Student: A tyrosine on a strand lies at the heart of this site, on a Knr4/Smi1-like domain-containing protein from Gammaproteobacteria.

The target sequence is: MENLLFTDYLPPVSDEEIAELESLIGSALPDEMISLYKKYNGGQPQPSFVHDEKSLYPINSFYSLAEIVDSYDDFDDDALPSDFKKHELLPFAYDPGSGMYSMSLRKSDFGKVYFYVLLEEAEIFGIWPSFKSFLDSIVDDPNP

The starting minibinder, of 92 residues, is: MSKELREFFVRVDGAWERLERAFERARPLITEEEERKVRAKMREIRRLYDAIAAGDASKKKKHKLFVSLVYYIIKLLALAKKKSRERRARRQ

A model of the two together, with the target as the first chain:
């Protein structure tokens, strides 16, 4: 994403912080996620919406790396879509409400991004095949 | 207060309203002890809100306030879902 910028980001992460997260989750992070966090540690994206084939979803902020680490253990199965168990999703961003953007840690679909909202149940609204695909789908609101 | 800070608080106040609604959904399903813990956590978040409003508005504190609100909304909704499921199971 050549035109993706962030405001209100925290200091860029170190290689050591990346390695600690990779050790915690037991897997390597996608290269695009590593590159992003070495430049922008969380913050508010510009542009601030992401699209799939059907809809446009708002992004309020990306979590800092420290906030991702905190979220990894914080939510149990009741906060997750029914197909996911604790530690199978890595939250990395949120919408203005309570919607969550998370990356799958399952071997079957590692790196796939899910947008879900906890209503009565956690309902999936958007899916992107990879973290790179997600970042490439960030766009301006066509109706500002 | 700057325009950017006013817009931040408009979003925060919206998130706060959602937190209150999540609490009201959970309240009939939780114990008095659980309710006291929830209220204590909400007061803690409110103290951070007040500090930012009084001028202690670093990037870190603004991050923490918004993340605290979003996390706790989700935790309360998940708690209410769990308690509702347990209540239904006891009837069977």
């Amino acid at each position: 994403m050549e035109n993706l910028l962030f405001t209100d980001y925290l200091p860029p992460v170190s290689d050591e912080e990346i390695a600690e997260l990779e050790s915690l989750i037991g897997s390597a992070l996608p290269d695009e996620m590593i590159s992003l966090y070495k430049k922008y540690n969380g913050g508010q994206p510009q542009p601030s919406f992401v699209h799939d084939e059907k809809s446009l979803y708002p992004i309020n902020s990306f979590y800092s790396l420290a906030e991702i680490v905190d979220s990894y253990d914080d939510f149990d199965d009741d906060a997750l879509p029914s197909d996911f168990k604790k530690h199978e999703l890595l939250p990395f961003a949120y919408d203005p409400g309570s919607g969550m953007y998370s990356m799958s840690l399952r071997k079957s679909d590692f790196g796939k991004v899910y947008f879900y909202v906890l209503l009565e149940e956690a309902e999936i609204f958007g899916i992107w095949p990879s973290f790179k695909s997600f970042l490439d789908s960030i766009v301006d609101d066509p109706n500002p | 207060m700057s325009k950017e800070l006013r817009e931040f608080f408009v979003r925060v106040d919206g998130a706060w309203e959602r937190l209150e609604r999540a609490f009201e959904r959970a309240r009939p399903l939780i114990t008095e002890e659980e309710e006291r813990k929830v209220r204590a956590k909400m007061r803690e978040i409110r103290r951070l809100y007040d500090a930012i409003a009084a001028g202690d508005a670093s990037k870190k504190k603004k991050h923490k306030l918004f993340v605290s609100l979003v996390y706790y909304i989700i935790k309360l909704l998940a708690l209410a879902k769990k308690k509702s499921r347990e209540r239904r199971a006891r009837r069977q």

How do they meet?

Tutor: That tyrosine is target Y94. The binder's third helix runs across it, from target D8 to D78, while the first helix reaches target N60 and the loop at P96. All structures and binding outcomes here are a computer model's predictions, not measurements.

Student: Binder V70, on the third helix, rests on target Y94. What does V70F do?

Tutor: The mutant is far less likely to bind, by the model. It has no reliable placement on the target, perhaps because a phenyl ring overfills the space valine occupies.

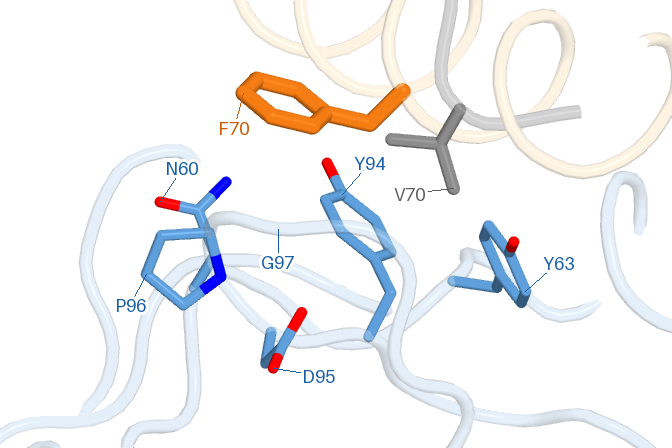
V70F is shown near target Y63 and Y94, with the old side chain gray, the new one orange and target residues blue. Throughout, dashed lines are the polar contacts of just the one model drawn; the discussion ignores those that don't recur across predictions.

Student: Binder F66 touches target N60 and Y94, and binder V67 touches target Y63, E67 and Y94. What about F66L with V67E?

Tutor: It comes out far behind in the prediction, with no dependable pose. The new glutamate may be repelled by target E67, though losing the ring could also matter.

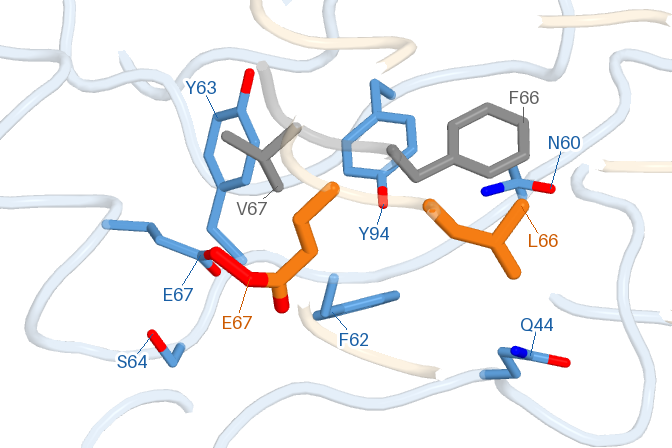
F66L and V67E appear beside target N60, Y63, E67 and Y94.

Student: On the first helix, binder R18 hydrogen-bonds to the backbone of target P96 and lies against G97. How does R18M fare?

Tutor: This one comes out ahead in the prediction and becomes the running best. Methionine keeps the G97 contact without the hydrogen bond, suggesting that nonpolar packing is enough at this loop.

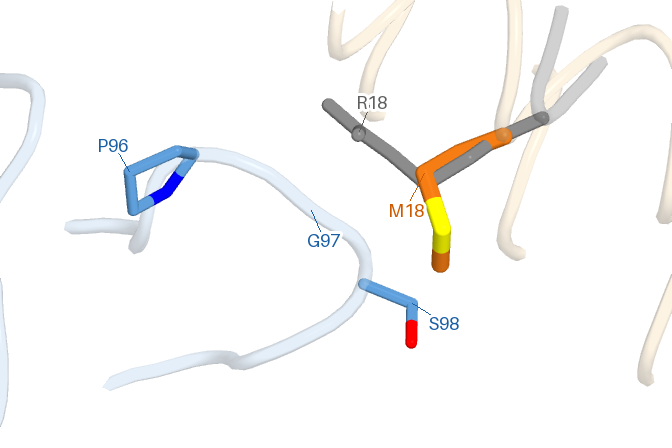
R18M faces target P96, G97 and S98.

Student: Binder K62 forms a salt bridge with target D8. Binder H63 hydrogen-bonds to target E67 and the D8 backbone, and touches L10 and G42. What of K62R with H63Q?

Tutor: By the model, binding is much less likely, and no clear pose emerges. Glutamine may not reproduce histidine's mix of packing and bonding, but the two mutations cannot be separated.

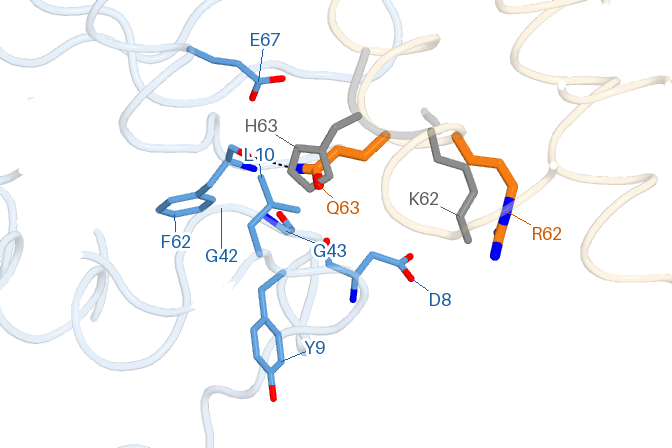
K62R and H63Q are drawn with target D8, L10, G42 and E67.

Student: Suppose F66K alone replaces the ring lying on target N60 and Y94.

Tutor: That falls far behind the running best in the prediction, without a trustworthy pose. In this sequence, lysine apparently fails to make up for the lost aromatic packing.

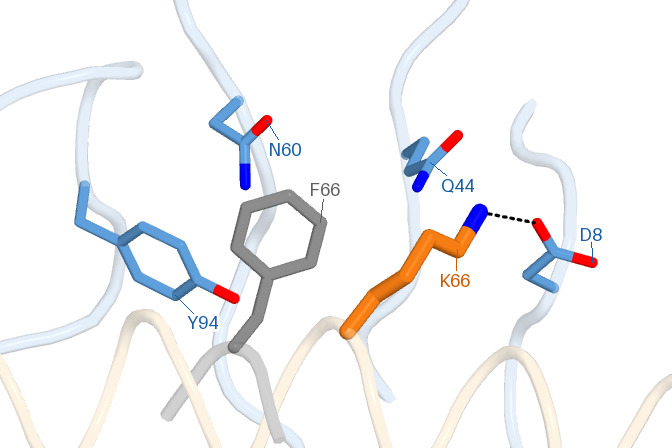
F66K is shown among target D8, Q44, N60 and Y94.

Student: And F66V at that same spot, together with I73L, where the binder's isoleucine only grazes target G97 and S98?

Tutor: The pair is far less likely to bind, by the model, which cannot place it reliably. Valine may be too short to cover target Y94, although I73L could share the blame.

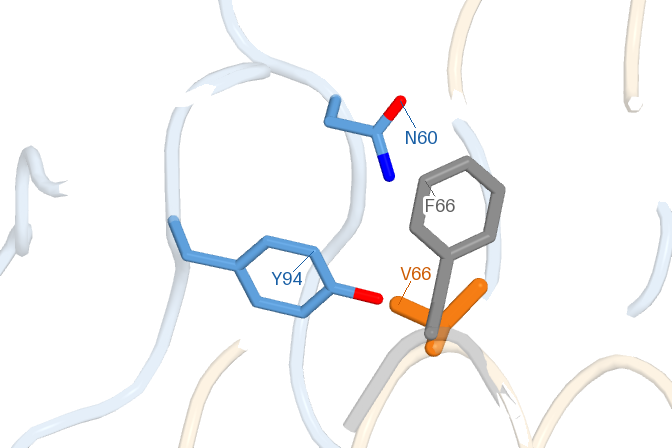
F66V is overlaid on the earlier design's pose, beside target N60 and Y94.

Student: Binder F66 still sits on target N60 and Y94, and binder V67 on target Y63 and E67. What happens with F66M and V67I?

Tutor: The mutant comes out behind in the prediction. Methionine keeps target Y94 but loses N60, isoleucine adds Y94, and binder H63 loses target G42. The altered shapes may seat the helix less well.

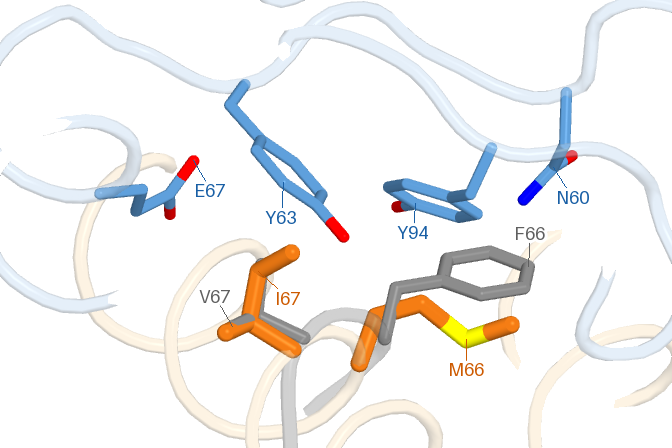
F66M and V67I appear with target N60, Y63, E67 and Y94.

Student: Binder A15 has no steady contact, while binder K81 packs against target D78 and E121, bonding to the former's backbone and forming a salt bridge with the latter. How about A15S with K81Y?

Tutor: The prediction puts it far behind, with no settled pose. Tyrosine removes a positive charge from an acidic patch, a plausible cause, though serine's effect is unknown.

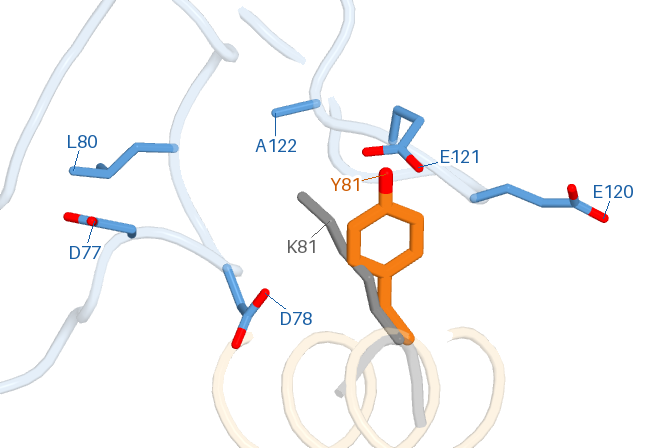
K81Y is laid onto the earlier design's pose near target D78, E120 and E121.

Student: Binder R11 hydrogen-bonds to target Q44 and N60, and binder R25 has no regular partner. What do R11H and R25H do together?

Tutor: They make binding far less likely, by the model, and leave the pose uncertain. Histidine may be a poor substitute for the long R11, but the pair also removes positive charge from a binder facing an acidic target.

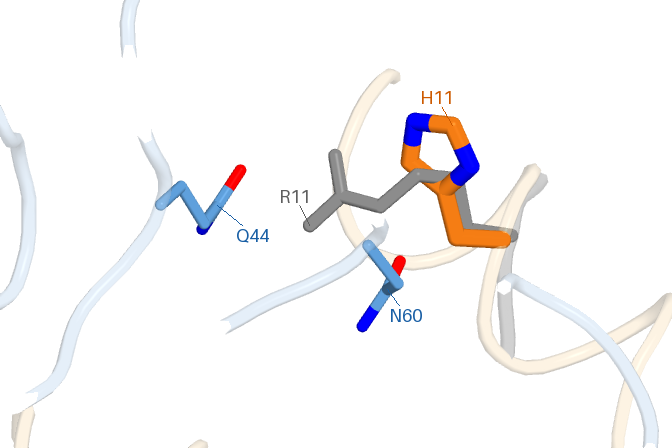
R11H is superimposed on the earlier design's pose, by target Q44 and N60.

Student: What if K81N alone changes the lysine that meets target D78 and E121?

Tutor: It lands far behind in the prediction, with no convincing pose. This isolates binder position 81: short, neutral asparagine presumably cannot replace lysine's reach and salt bridge.

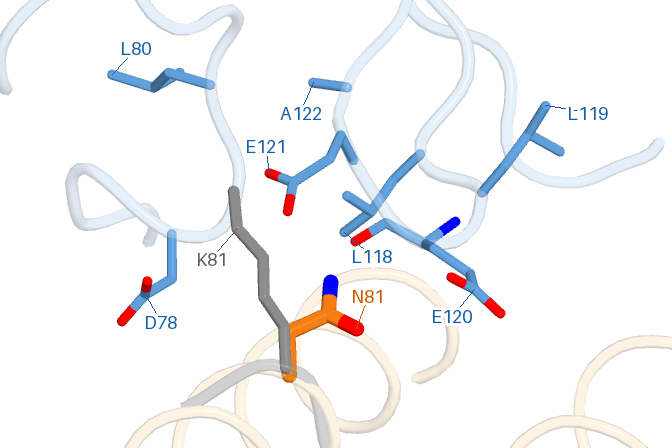
K81N is set on the earlier design's pose, near target D78 and E121.

Student: Binder Y71 lies against target Y63, S71 and F75 and hydrogen-bonds to the E67 backbone. What does Y71L give?

Tutor: A design more likely to bind, by the model, so it joins R18M in the running best. Leucine retains target Y63 and F75, while the hydrogen bond goes, as does one from binder R11 to target Q44. A compact hydrophobe may fit these rings more easily.

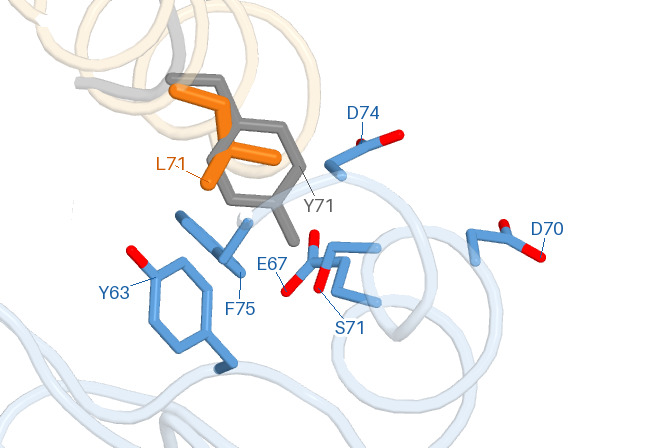
Y71L is shown with target Y63, E67, S71 and F75.

Student: Binder K60 just brushes target L10, and binder F66 covers target N60 and Y94. How does K60E with F66K turn out?

Tutor: It comes out ahead in the prediction, and both mutations carry forward. Binder E60 packs against target L10, while binder K66 hydrogen-bonds to target N60 and leans on Y94. Since F66K alone fared badly, its value seems to depend on context, perhaps the offsetting charge of K60E, the leucine now at 71, or both.

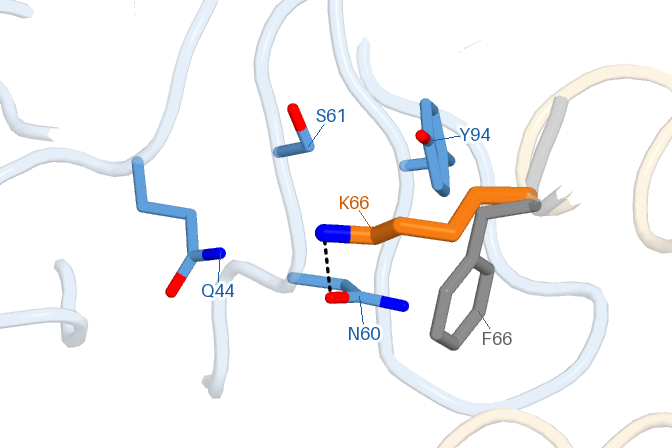
F66K appears beside target Q44, N60, S61 and Y94.

Student: Binder H63 now touches target L10, G42 and E67, with a hydrogen bond to the last. What about H63K?

Tutor: By the model, that mutant is far less likely to bind and has no reliable pose. Even with acids nearby, positive charge seems no substitute for histidine's compact ring.

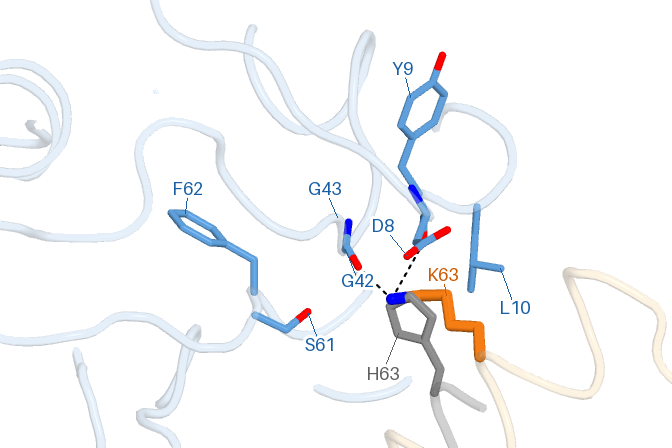
H63K is drawn among target D8, L10 and G42.

Student: Binder L71 contacts target Y63 and F75. What does L71W change?

Tutor: The prediction is about level, so leucine stays. Tryptophan hydrogen-bonds to target Y63 and spreads over it and E67, D70, S71 and F75, while binder K75 gains a salt bridge to target D74. The contacts don't explain why this brings no gain.

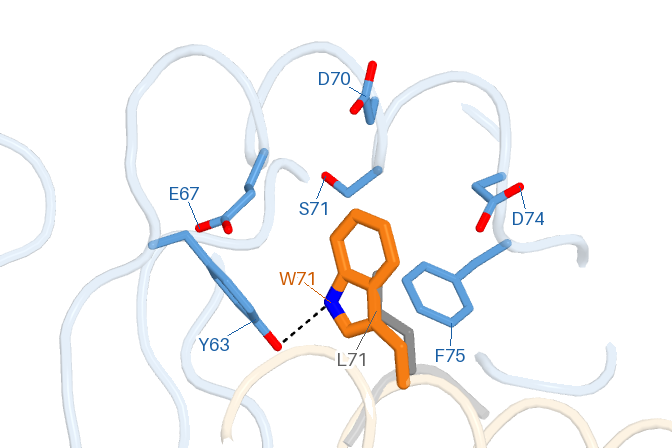
L71W is shown against target Y63, E67, D70, S71 and F75.

Student: Binder R11 bonds to target Q44, and binder E60 rests on target L10. What follows from R11H with E60K?

Tutor: The mutant drops far behind in the prediction. Histidine bonds to target N60 and touches P96, while the restored lysine hardly reaches L10. This fits binder K66 needing E60, but losing R11 could equally be responsible.

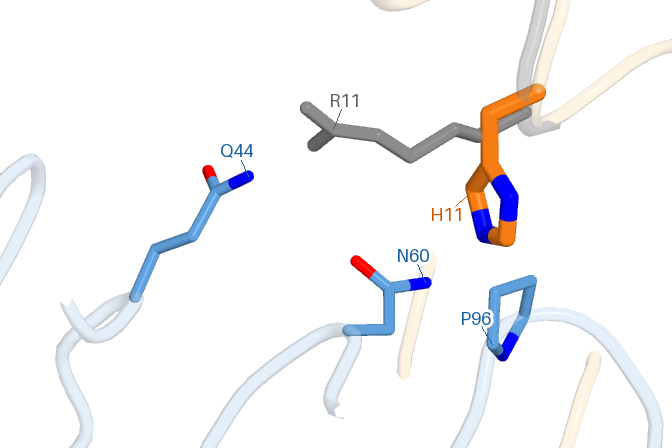
R11H appears with target Q44, N60 and P96.

Student: Binder K62 pairs with target D8, and binder K66 engages target N60 and Y94. How do K62Y and K66E fare?

Tutor: Together they are less likely to bind, by the model. Tyrosine finds no steady partner, and glutamate keeps a bond to target N60 but loses Y94, although binder V70 picks up target S98. The lost salt bridge, lost packing and added negative charge may each contribute.

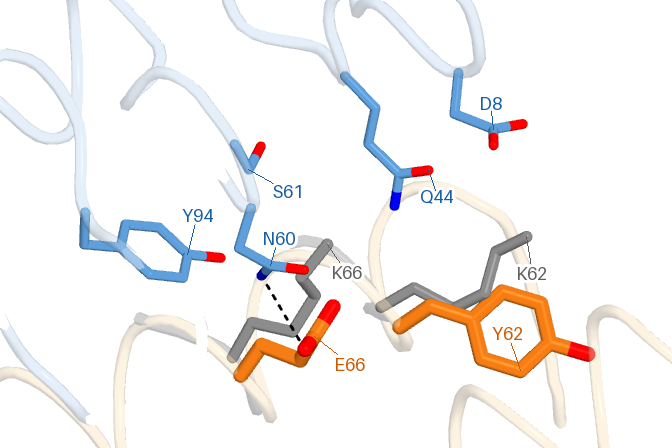
K62Y and K66E are drawn near target D8, N60 and Y94.

Student: Binder M18 touches target G97, and binder K59 touches target D8. What about M18V with K59V?

Tutor: This pair moves ahead in the prediction and becomes the running best. Binder V18 keeps target G97, and binder V59 covers target D8 and L10. Binder R11 gains target P96 and bonds to S48 and the I59 backbone, while binder A78 loses target A79. Either valine might improve the seating.

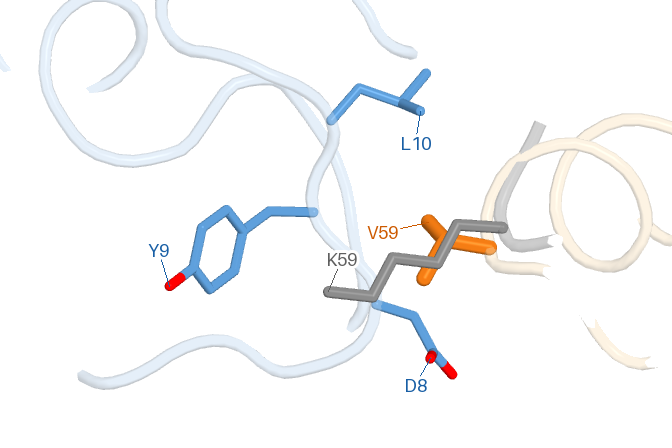
K59V is shown beside target D8, Y9 and L10.

Student: With binder V18 lying on target G97, what does V18N do?

Tutor: Binding becomes less likely, by the model. Asparagine only skims target P96 and G97. Binder R11 loses its packing on P96, and binder A15 and K66 lose bonds to the backbones of target P96 and N60, respectively. A small polar group probably seats poorly on this loop.

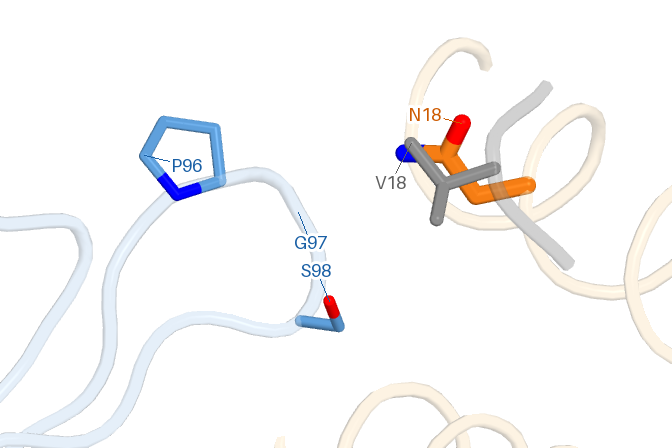
V18N faces target P96, G97 and S98.

Student: Binder G14 scarcely meets target P96, and binder A78 rests on target D78. And G14L with A78V?

Tutor: The mutant is about as likely to bind, by the model, so neither mutation is kept. Leucine packs against target P96 and valine adds A79. Binder K81 and K82 gain salt bridges to target D78 and D76, respectively. These additions may be too exposed to matter much.

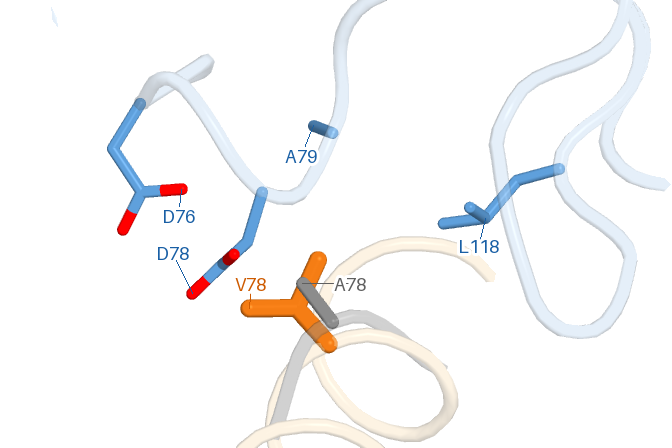
A78V appears with target D76, D78, A79 and L118.

Student: Which design is best overall?

Tutor: The one carrying R18V, K59V, K60E, F66K and Y71L relative to the start. It is far more likely to bind than the starting design, by the model, and its interface is confidently predicted.

Its sequence is: MSKELREFFVRVDGAWEVLERAFERARPLITEEEERKVRAKMREIRRLYDAIAAGDASVEKKHKLKVSLVLYIIKLLALAKKKSRERRARRQ

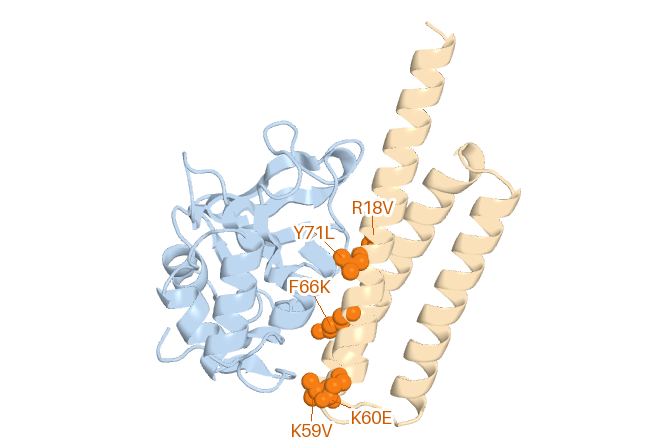
The whole final complex has the target in pale blue and the binder in pale orange, with side chains that differ from the start as orange spheres.

Student: So what does this target want from a binder?

Tutor: The predictions favor a helix with a hydrophobic middle. Binder V67 and V70 cover target Y63 and Y94, and binder L71, I74 and L77 cover the patch formed by target F75, M100 and L118. Position 71 accepts leucine or tryptophan, whereas 70 appears to need something small.

Around that middle, they favor binder H63 between target D8 and E67, and lysines at binder 62 and 81 facing target D8 and E121. Lysine at 66 is favored only in designs that also have E60 and L71. On the first helix, they favor R11 for hydrogen bonding and a nonpolar residue at 18 against target G97. Binder V59 adds packing on target L10, though its support, like that for R11 and K62, comes only from paired mutations.

The predictions argue against phenylalanine at binder 70, asparagine at 18 or 81, and replacing H63, and less directly against acids at 66 or 67. Extra contacts alone do not reliably raise predicted binding.